# Reading a nanobody interface with DhaG

The starting design is a 125-residue nanobody, modelled with its CDR1 loop against a hydrophobic strand of the target, the DhaG protein from Bacillota. CDR3 reaches neighboring helices. All structures and binding effects here come from prediction, not from laboratory measurement.

Target: MINEDMVKKITSDLVSSLKPNKLTLDIAKKLLDKAENKAKEINIPVVIALVDEGGNLIAQHKMDDALLISVSLSLNKAYTSVATKMSTENLSELILPGKPLYTLENIKNITAVGGGIPIIINGNIVGAIGVSGGSVEEDILIAKSALEKI

Starting nanobody: EVQLVESGGGLVQPGGSLRLSCAASGFTVETLAAAWFRQAPGKEREGVSGINLNDGSTYYADSVKGRFTISSDNAKNTVYLQMNSLRPEDTAVYYCARSWNSIPGLRKPSDWDYWGKGTLVTVSS

A model of the two together, with the target as the first chain:
Amino acid sequence: MINEDMVKKITSDLVSSLKPNKLTLDIAKKLLDKAENKAKEINIPVVIALVDEGGNLIAQHKMDDALLISVSLSLNKAYTSVATKMSTENLSELILPGKPLYTLENIKNITAVGGGIPIIINGNIVGAIGVSGGSVEEDILIAKSALEKI
Amino acid sequence: EVQLVESGGGLVQPGGSLRLSCAASGFTVETLAAAWFRQAPGKEREGVSGINLNDGSTYYADSVKGRFTISSDNAKNTVYLQMNSLRPEDTAVYYCARSWNSIPGLRKPSDWDYWGKGTLVTVSS
């Protein structure tokens, strides 16, 4: 006898076997589009970077009128998220004066400012998104909105 | 849209067990953390247990340590709470939550991005 729970398990196993174990360019393009749509909605020009699990750039979009410094910051936020396996928002809480990691930002390419989030598929970090151009809260909102659905 | 759906609640006698499930849908990529919170009548919502989905680290409120176990099945986008040795004071609506941040500890409800609608657990003779 096949019951509802068995059907759900079989369906879930099949869907999981079809999921990519990698942050592909196609997925990165969709994430860029979703981040840009949110940024346009709140009228904040940003730069959005996607890196793979090794911290290598997959794709980056600079919206018209986004700040030049956001090119470097978006990339560094994405890199930092992969390198530390945490969001740059979480990391910022650990580098406060008096905390064990407070000198971490002295390392090249590390930026502990919110807007970087690791990307997880099938329990594995496959890359990260980094957003820069608005307030910290706006950068985080844009990054989270991109990850909700494609 | 993102949805979290809890199941497995019900009425159980003291000392009994229940297993709660929280199925997530609407994500293309996974959140970094999941948790169970509970709210008893007249009380504030409190953290029960949490798990960081990227490394499997777990956290428990002191009141449930040794009795409750959180786990995940990432293939099903489902998080579980095995509740053993249930007591009347465990009676509450149990909510699952998800966050895009790794969560060191249970933290407060405002740190969680998505919530389920809750499932009622009643522990009484």
């Amino acid at each position: 006898m096949i019951n509802e729970d068995m059907v759900k398990k079989i369906t879930s196993d099949l869907v999981s076997s079809l999921k990519p174990n990698k942050l592909t360019l196609d997925i990165a393009k969709k994430l860029l589009d979703k981040a840009e749509n949110k940024a346009k909605e709140i009228n904040i020009p940003v730069v959005i970077a996607l890196v793979d699990e090794g911290g290598n750039l997959i794709a980056q979009h600079k919206m018209d009128d986004a700040l030049l410094i956001s090119v470097s910051l978006s990339l560094n936020k994405a890199y930092t998220s992969v390198a530390t396996k945490m969001s740059t928002e979480n990391l910022s809480e650990l580098i406060l004066p008096g905390k064990p990691l407070y000198t971490l930002e002295n390392i090249k390419n590390i930026t502990a400012v919110g807007g970087g989030i690791p990307i997880i598929i099938n329990g594995n970090i496959v890359g990260a998104i980094g957003v820069s151009g608005g307030s910290v809260e706006e950068d985080i909102l844009i990054a989270k909105s991109a990850l909700e659905k494609i | 849209e993102v949805q979290l759906v809890e199941s497995g609640g019900g009425l159980v006698q003291p000392g009994g067990s229940l297993r709660l499930s929280c199925a997530a849908s609407g994500f293309t990529v996974e959140t970094l953390a999941a948790a169970w919170f509970r709210q008893a009548p007249g009380k504030e919502r409190e953290g029960v247990s949490g798990i960081n989905l990227n490394d499997g680290s777990t956290y428990y409120a002191d009141s449930v340590k040794g009795r409750f176990t959180i786990s995940s099945d990432n293939a099903k986008n489902t998080v579980y709470l095995q509740m053993n040795s249930l007591r009347p004071e465990d009676t509450a609506v149990y909510y699952c939550a998800r966050s895009w941040n790794s969560i060191p500890g249970l933290r407060k409800p405002s740190d969680w991005d998505y919530w389920g609608k809750g499932t009622l657990v009643t522990v009484s003779s």

Numbering is sequential along each chain, not by an antibody scheme. In CDR1, Val29, Glu30 and Leu32 cover the target's Pro118 to Ile121. In CDR3, Trp100 lies against the target's Ile117, Lys144 and Leu147. Each round changes the running best nanobody and is judged against it.

## Round 1

What does Thr28Tyr do in CDR1? Predicted affinity is higher, and the change is kept. Threonine touched the target's terminal Ile150 and hydrogen-bonded to its backbone. Tyrosine instead packs against the target's Leu31 and forms a backbone hydrogen bond with Leu147. Its ring probably covers more of this helical surface.

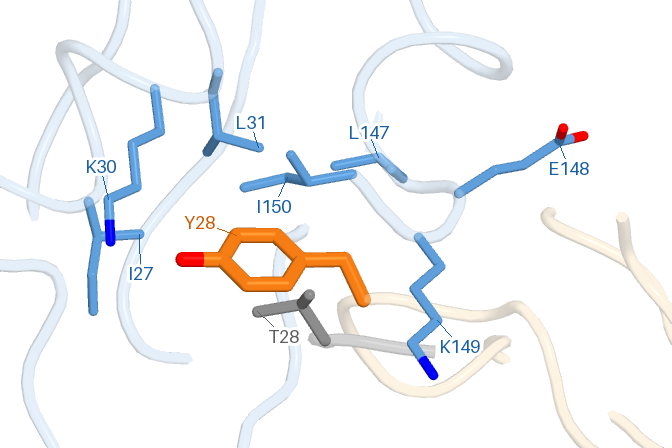
Thr28Tyr near the target's Leu31, Leu147 and Ile150, with the old side chain gray, the new one orange and target residues blue. In every panel, a dashed line is a polar contact in that particular model; the text counts only contacts that most of the models share.

## Round 2

How does Asn52Asp fare in CDR2? It is computed to be unfavorable and is dropped. The change adds a negative charge, but neither residue holds a steady target contact, so the contacts leave this unexplained.

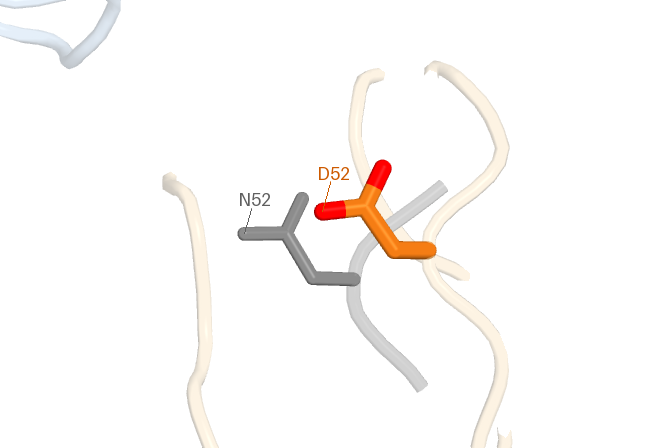
Asn52Asp, with no target residue close enough to draw.

## Round 3

What follows from Tyr114Trp in CDR3? Predicted affinity is much lower, so tyrosine stays. It both packed against and hydrogen-bonded to the target's Glu148, whereas the variant cannot be placed reliably. Tryptophan is bulkier and lacks the hydroxyl, so it may be unable to reproduce that pairing.

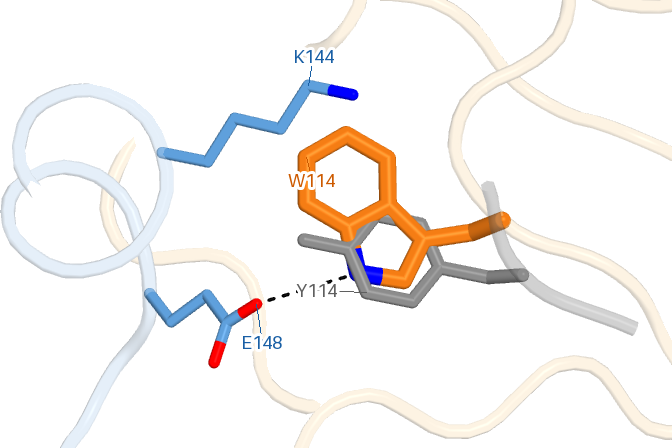
Tyr114Trp beside the target's Lys144 and Glu148.

## Round 4

What about Ala34Ser/Leu53Thr, in CDR1 and CDR2? The pair is computed to be favorable and joins the running best. Position 34 has no steady contact either way. Leu53 only grazed the target's Gly123, while the shorter threonine packs against Ile120. That contact may help, but neither change is tested alone.

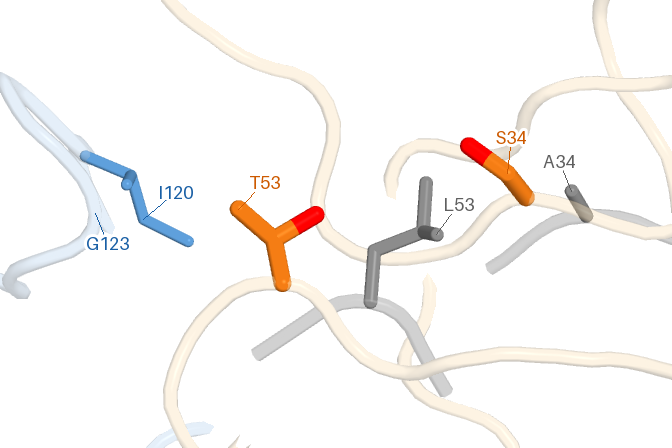
Ala34Ser/Leu53Thr, shown with the target's Ile120 and Gly123.

## Round 5

How does CDR1 respond to Val29Ile/Glu30Lys? Predicted affinity falls sharply, and the pair is discarded. Val29 nestled against the target's Ile119 and Leu147, and Glu30 hydrogen-bonded to the backbone of its Asn122 and Gly123. The variant has no dependable binding position. Added bulk, reversed charge or both could be responsible.

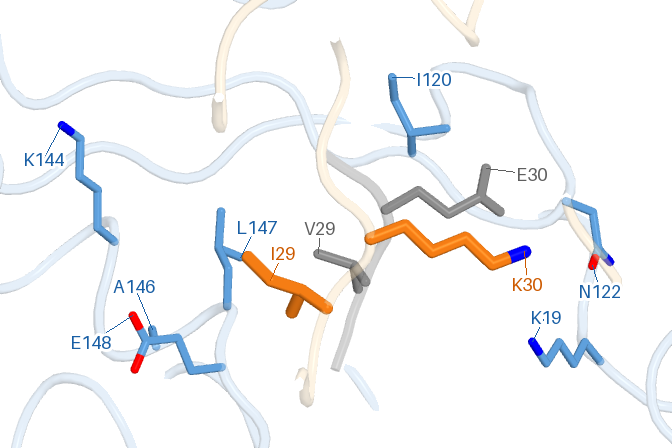
Val29Ile/Glu30Lys laid onto the earlier design's pose, near the target's Ile120, Asn122 and Leu147.

## Round 6

What does Glu30Tyr do by itself? It is computed to be strongly unfavorable, so glutamate remains. The model no longer settles on a convincing complex. Glutamate's carboxylate suits backbone NH groups in the target's Asn122–Gly123 turn, a role that a bulky, neutral ring probably cannot fill.

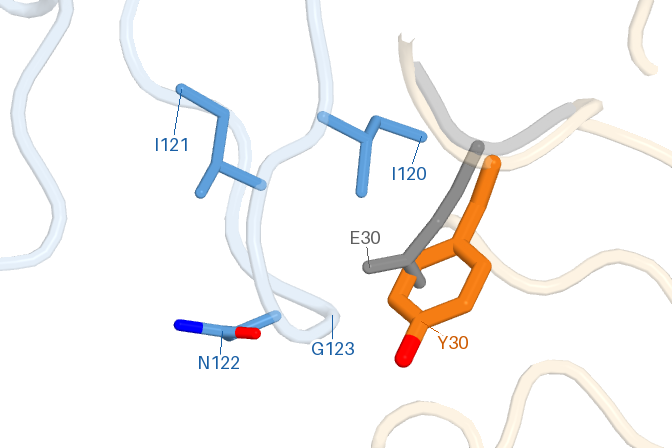
Glu30Tyr beside the target's Ile120 to Gly123.

## Round 7

What comes of Val29Ser/Thr31Tyr in CDR1? Predicted affinity is lower, and neither is kept. Ser29 still touches the target's Ile119 and Leu147, but hydrogen-bonds to Ile120's backbone in place of Leu147's. Tyr31, like threonine, merely brushes Ile120. The binder's Glu30 gains contact with Ile121, while its Thr53 and Asn54 lose theirs. Serine may suit this oily spot poorly, though the two effects cannot be separated.

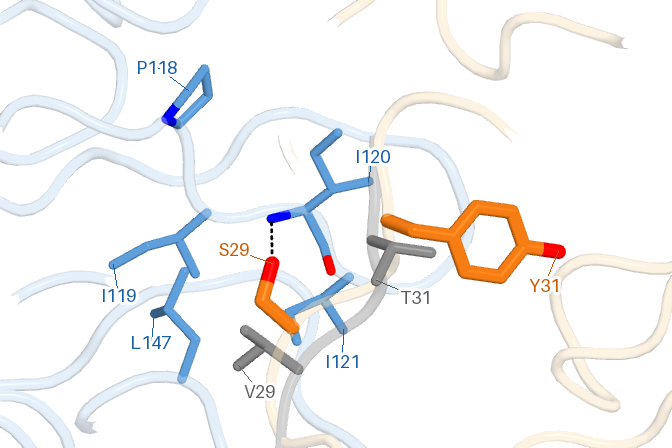
Val29Ser/Thr31Tyr near the target's Ile119, Ile120 and Leu147.

## Round 8

How does Phe27Leu fare in CDR1? Predicted affinity is essentially unchanged, and the running best stands. Both residues only skim the target's Leu147, Glu148 and Lys149, suggesting that the ring adds little there.

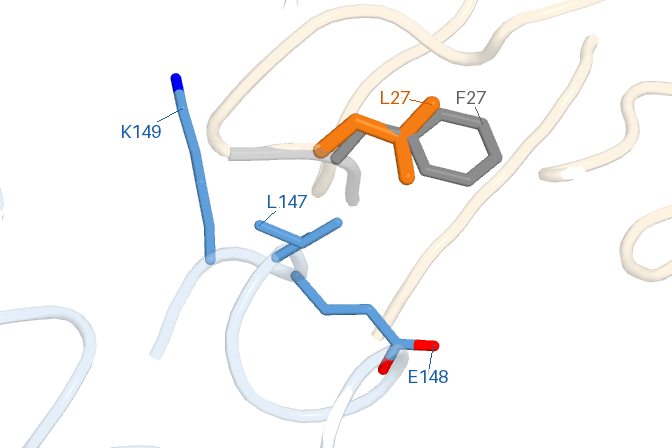
Phe27Leu beside the target's Leu147, Glu148 and Lys149.

## Round 9

What happens with Asn54Val/Asp113Ile, in CDR2 and CDR3? The pair is computed to be strongly unfavorable and is set aside. Val54 keeps contact with the target's Ile125 and adds Ile120. Ile113 still touches the target's Lys144 but cannot form aspartate's salt bridge. The binder's Leu32 also loses Pro118, and its Thr53 loses Ile120. The missing bridge is a plausible cause, though not an isolated one.

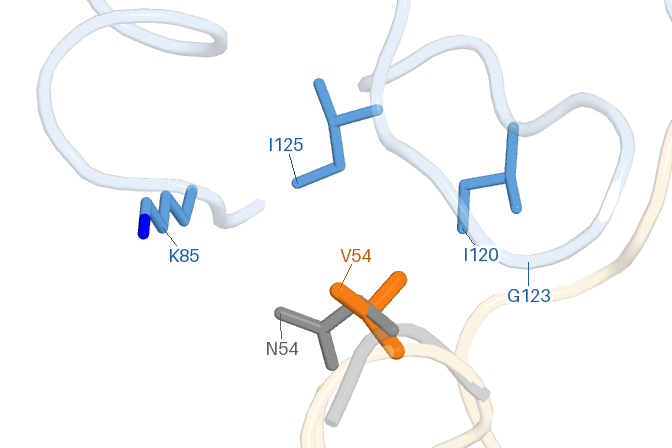
Asn54Val near the target's Ile120, Gly123 and Ile125.

## Round 10

What does Asp111Gly do in CDR3? Predicted affinity is higher, and glycine is carried forward. Neither residue steadily contacts the target, and the binder's Arg107 loses its salt bridge to the target's Glu93. The contacts do not explain the gain, although glycine might let the loop settle differently.

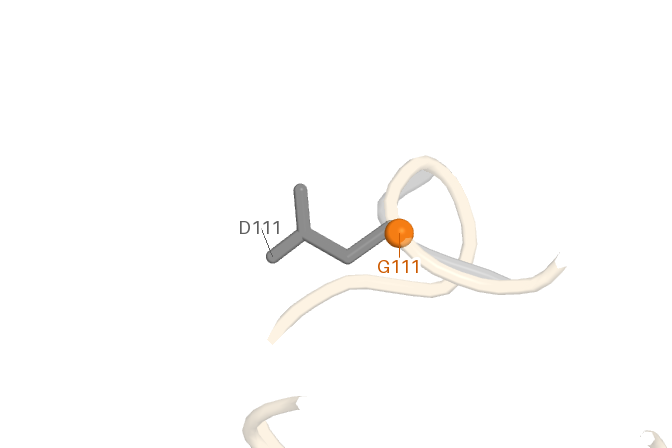
Asp111Gly, with no target residue within drawing range.

## Round 11

How does Tyr28Asp compare in CDR1? It is computed to be unfavorable, so tyrosine stays. In the running best, Tyr28 packs against the target's Lys30, Leu31, Lys34, Glu148 and Lys149. Aspartate forms a salt bridge with Lys34 but retains only the Lys149 packing, and the binder's Val29 loses its backbone bond to Leu147. Broad coverage seems worth more here than a charge pair.

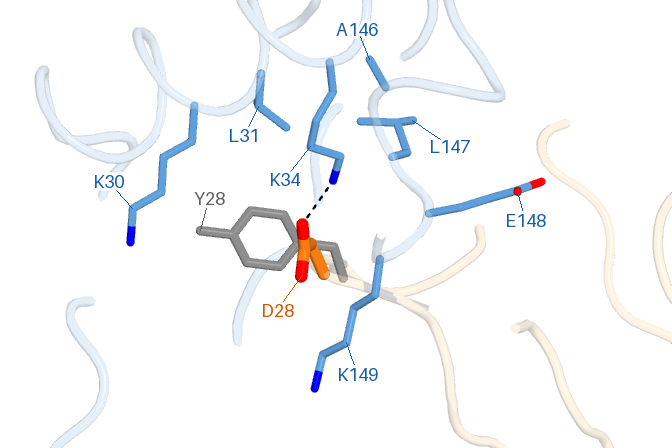
Tyr28Asp among the target's Lys30, Leu31, Lys34 and Lys149.

## Round 12

What results from Val29Trp/Asp113Leu, in CDR1 and CDR3? Predicted affinity is far lower, and the pair is dropped. No trustworthy arrangement emerges. Tryptophan may crowd valine's place against the target's Ile119 and Leu147, while leucine cannot pair with the charge of its Lys144. Either could account for the loss.

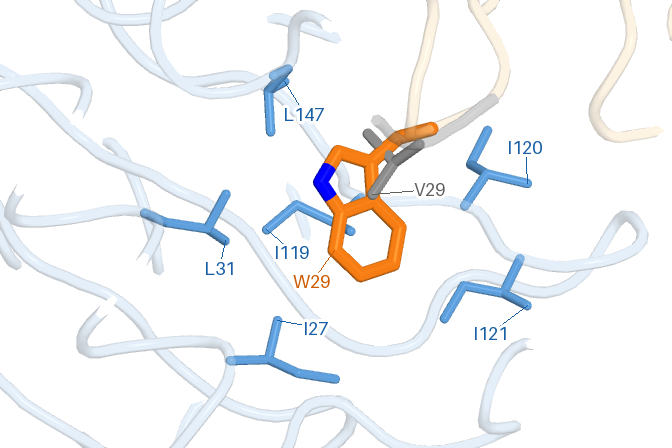
Val29Trp near the target's Ile119, Ile121 and Leu147.

## Round 13

What is the effect of Ser102Thr in CDR3? It is computed to be about neutral, and serine is retained. Both residues hydrogen-bond to the target's Asn90 through backbone and side chain. Threonine preserves the hydroxyl, and its extra methyl appears to add little.

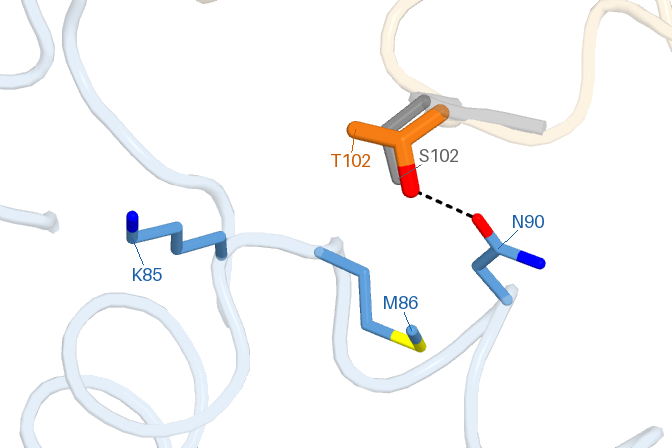
Ser102Thr near the target's Lys85, Met86 and Asn90.

## Round 14

How does Leu32Ile fare in CDR1? Predicted affinity is lower, so leucine remains. Both isomers pack against the target's Pro118 and Ile120. In CDR3, Asn101 gains a hydrogen bond to the target's Glu89, while Ser102 loses its side-chain bond to Asn90. Isoleucine's earlier branching may shift the fit, but the contacts give no clear cause.

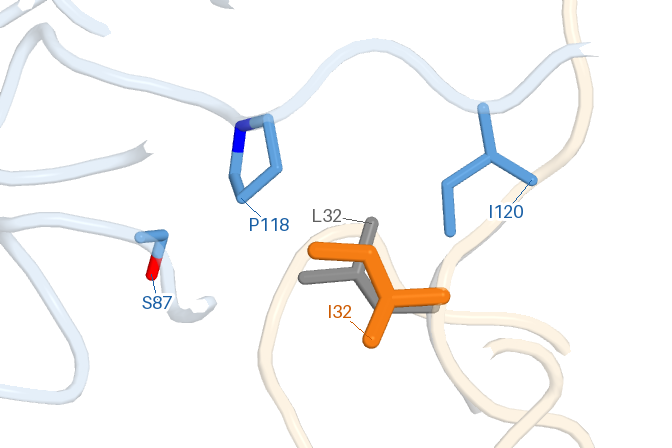
Leu32Ile with the target's Ser87, Pro118 and Ile120.

## Round 15

What does Glu30Leu do in CDR1? It is computed to be strongly unfavorable and is not kept. Leucine preserves the packing and backbone bond with the target's Ile120, but loses the hydrogen bonds to Asn122 and Gly123. The binder's Val29 also loses its backbone bond to Leu147. Together with the tyrosine and lysine variants, this points to the carboxylate as an anchor.

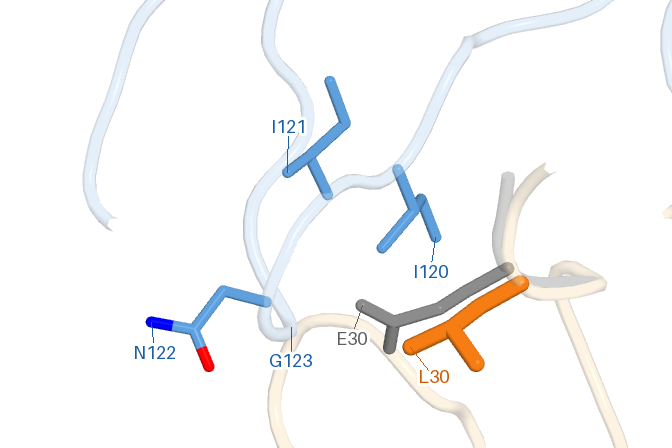
Glu30Leu beside the target's Ile120, Asn122 and Gly123.

## Round 16

What follows from Tyr114Ser in CDR3? Predicted affinity drops steeply, leaving the running best in place. The variant's placement is uncertain. Serine has a hydroxyl but is probably too short to reach the target's Glu148. Given the tryptophan result, this position seems to need ring and hydroxyl together.

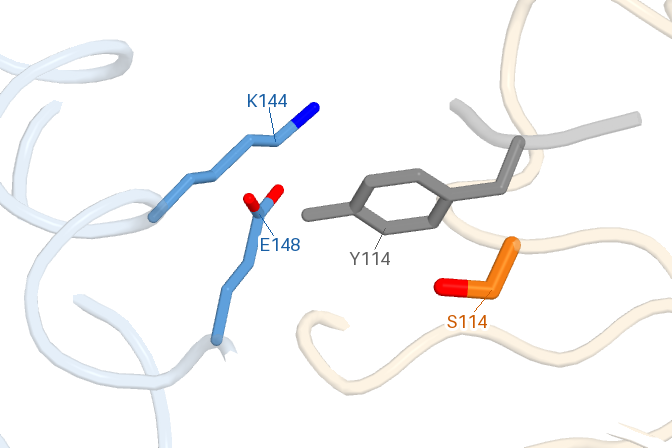
Tyr114Ser near the target's Lys144 and Glu148.

## Round 17

What comes of Tyr28Lys in CDR1? The change is computed to be strongly unfavorable and is discarded. Tyrosine's broad packing gives way to contact with the target's Ile150, and the new positive charge sits near its Lys30. The backbone bonds from the binder's Gly26, Tyr28 and Val29 to Lys149 and Leu147 disappear. Repulsion probably compounds the loss of the ring.

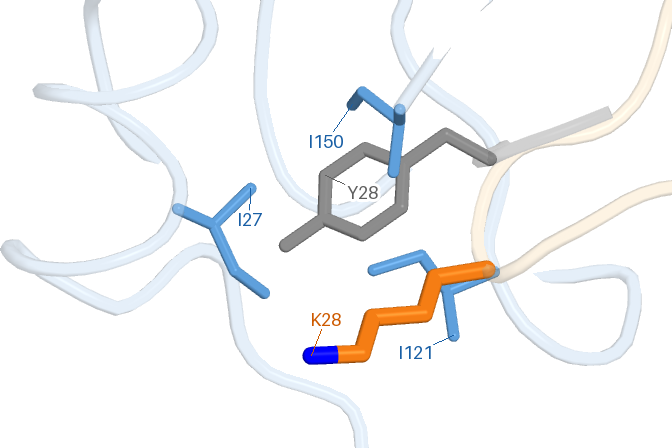
Tyr28Lys with the old binder laid onto the new pose, near the target's Ile27, Ile121 and Ile150.

## The best design

The best design dates from round 10 and carries Thr28Tyr/Ala34Ser/Leu53Thr/Asp111Gly. Its predicted affinity is much higher than the starting design's, and its interface is modelled with confidence.

Final nanobody: EVQLVESGGGLVQPGGSLRLSCAASGFYVETLASAWFRQAPGKEREGVSGINTNDGSTYYADSVKGRFTISSDNAKNTVYLQMNSLRPEDTAVYYCARSWNSIPGLRKPSGWDYWGKGTLVTVSS

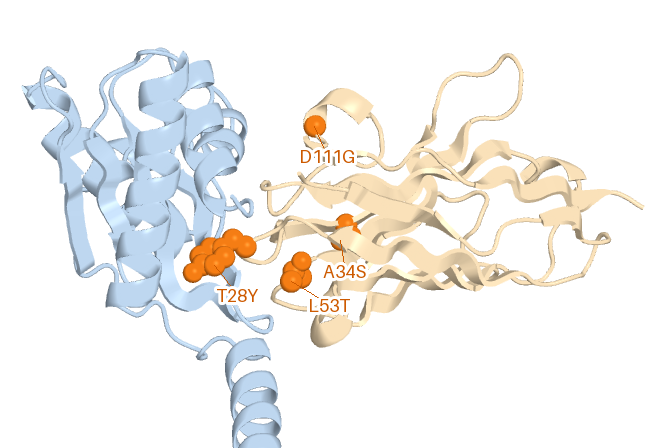
The final complex, with the target pale blue, the binder pale orange and side chains that differ from the start as orange spheres.

## What this target wants

The predictions favor a CDR1 that combines close packing with backbone hydrogen bonds. Binder position 28 does best with tyrosine, spread over the target's Leu31 and nearby lysines. Position 30 favors glutamate at the target's Asn122–Gly123 turn, and position 32 prefers leucine against Pro118 and Ile120. Compact, hydrophobic Val29 appears well suited, though it is only ever changed in pairs.

In CDR3, the predictions favor Tyr114 against the target's Glu148, and probably Asp113 opposite its Lys144. Serine or threonine serves at binder position 102. Trp100 packs at the interface but is never varied. Gly111 and the Ser34/Thr53 pair are also favored, for less certain reasons.

The models argue against charged residues at binder position 28, especially lysine, against aspartate at 52, and against replacing Glu30 or Tyr114. Swapping a well-placed polar group for a hydrophobic one is a poor bet here, even beside a hydrophobic strand.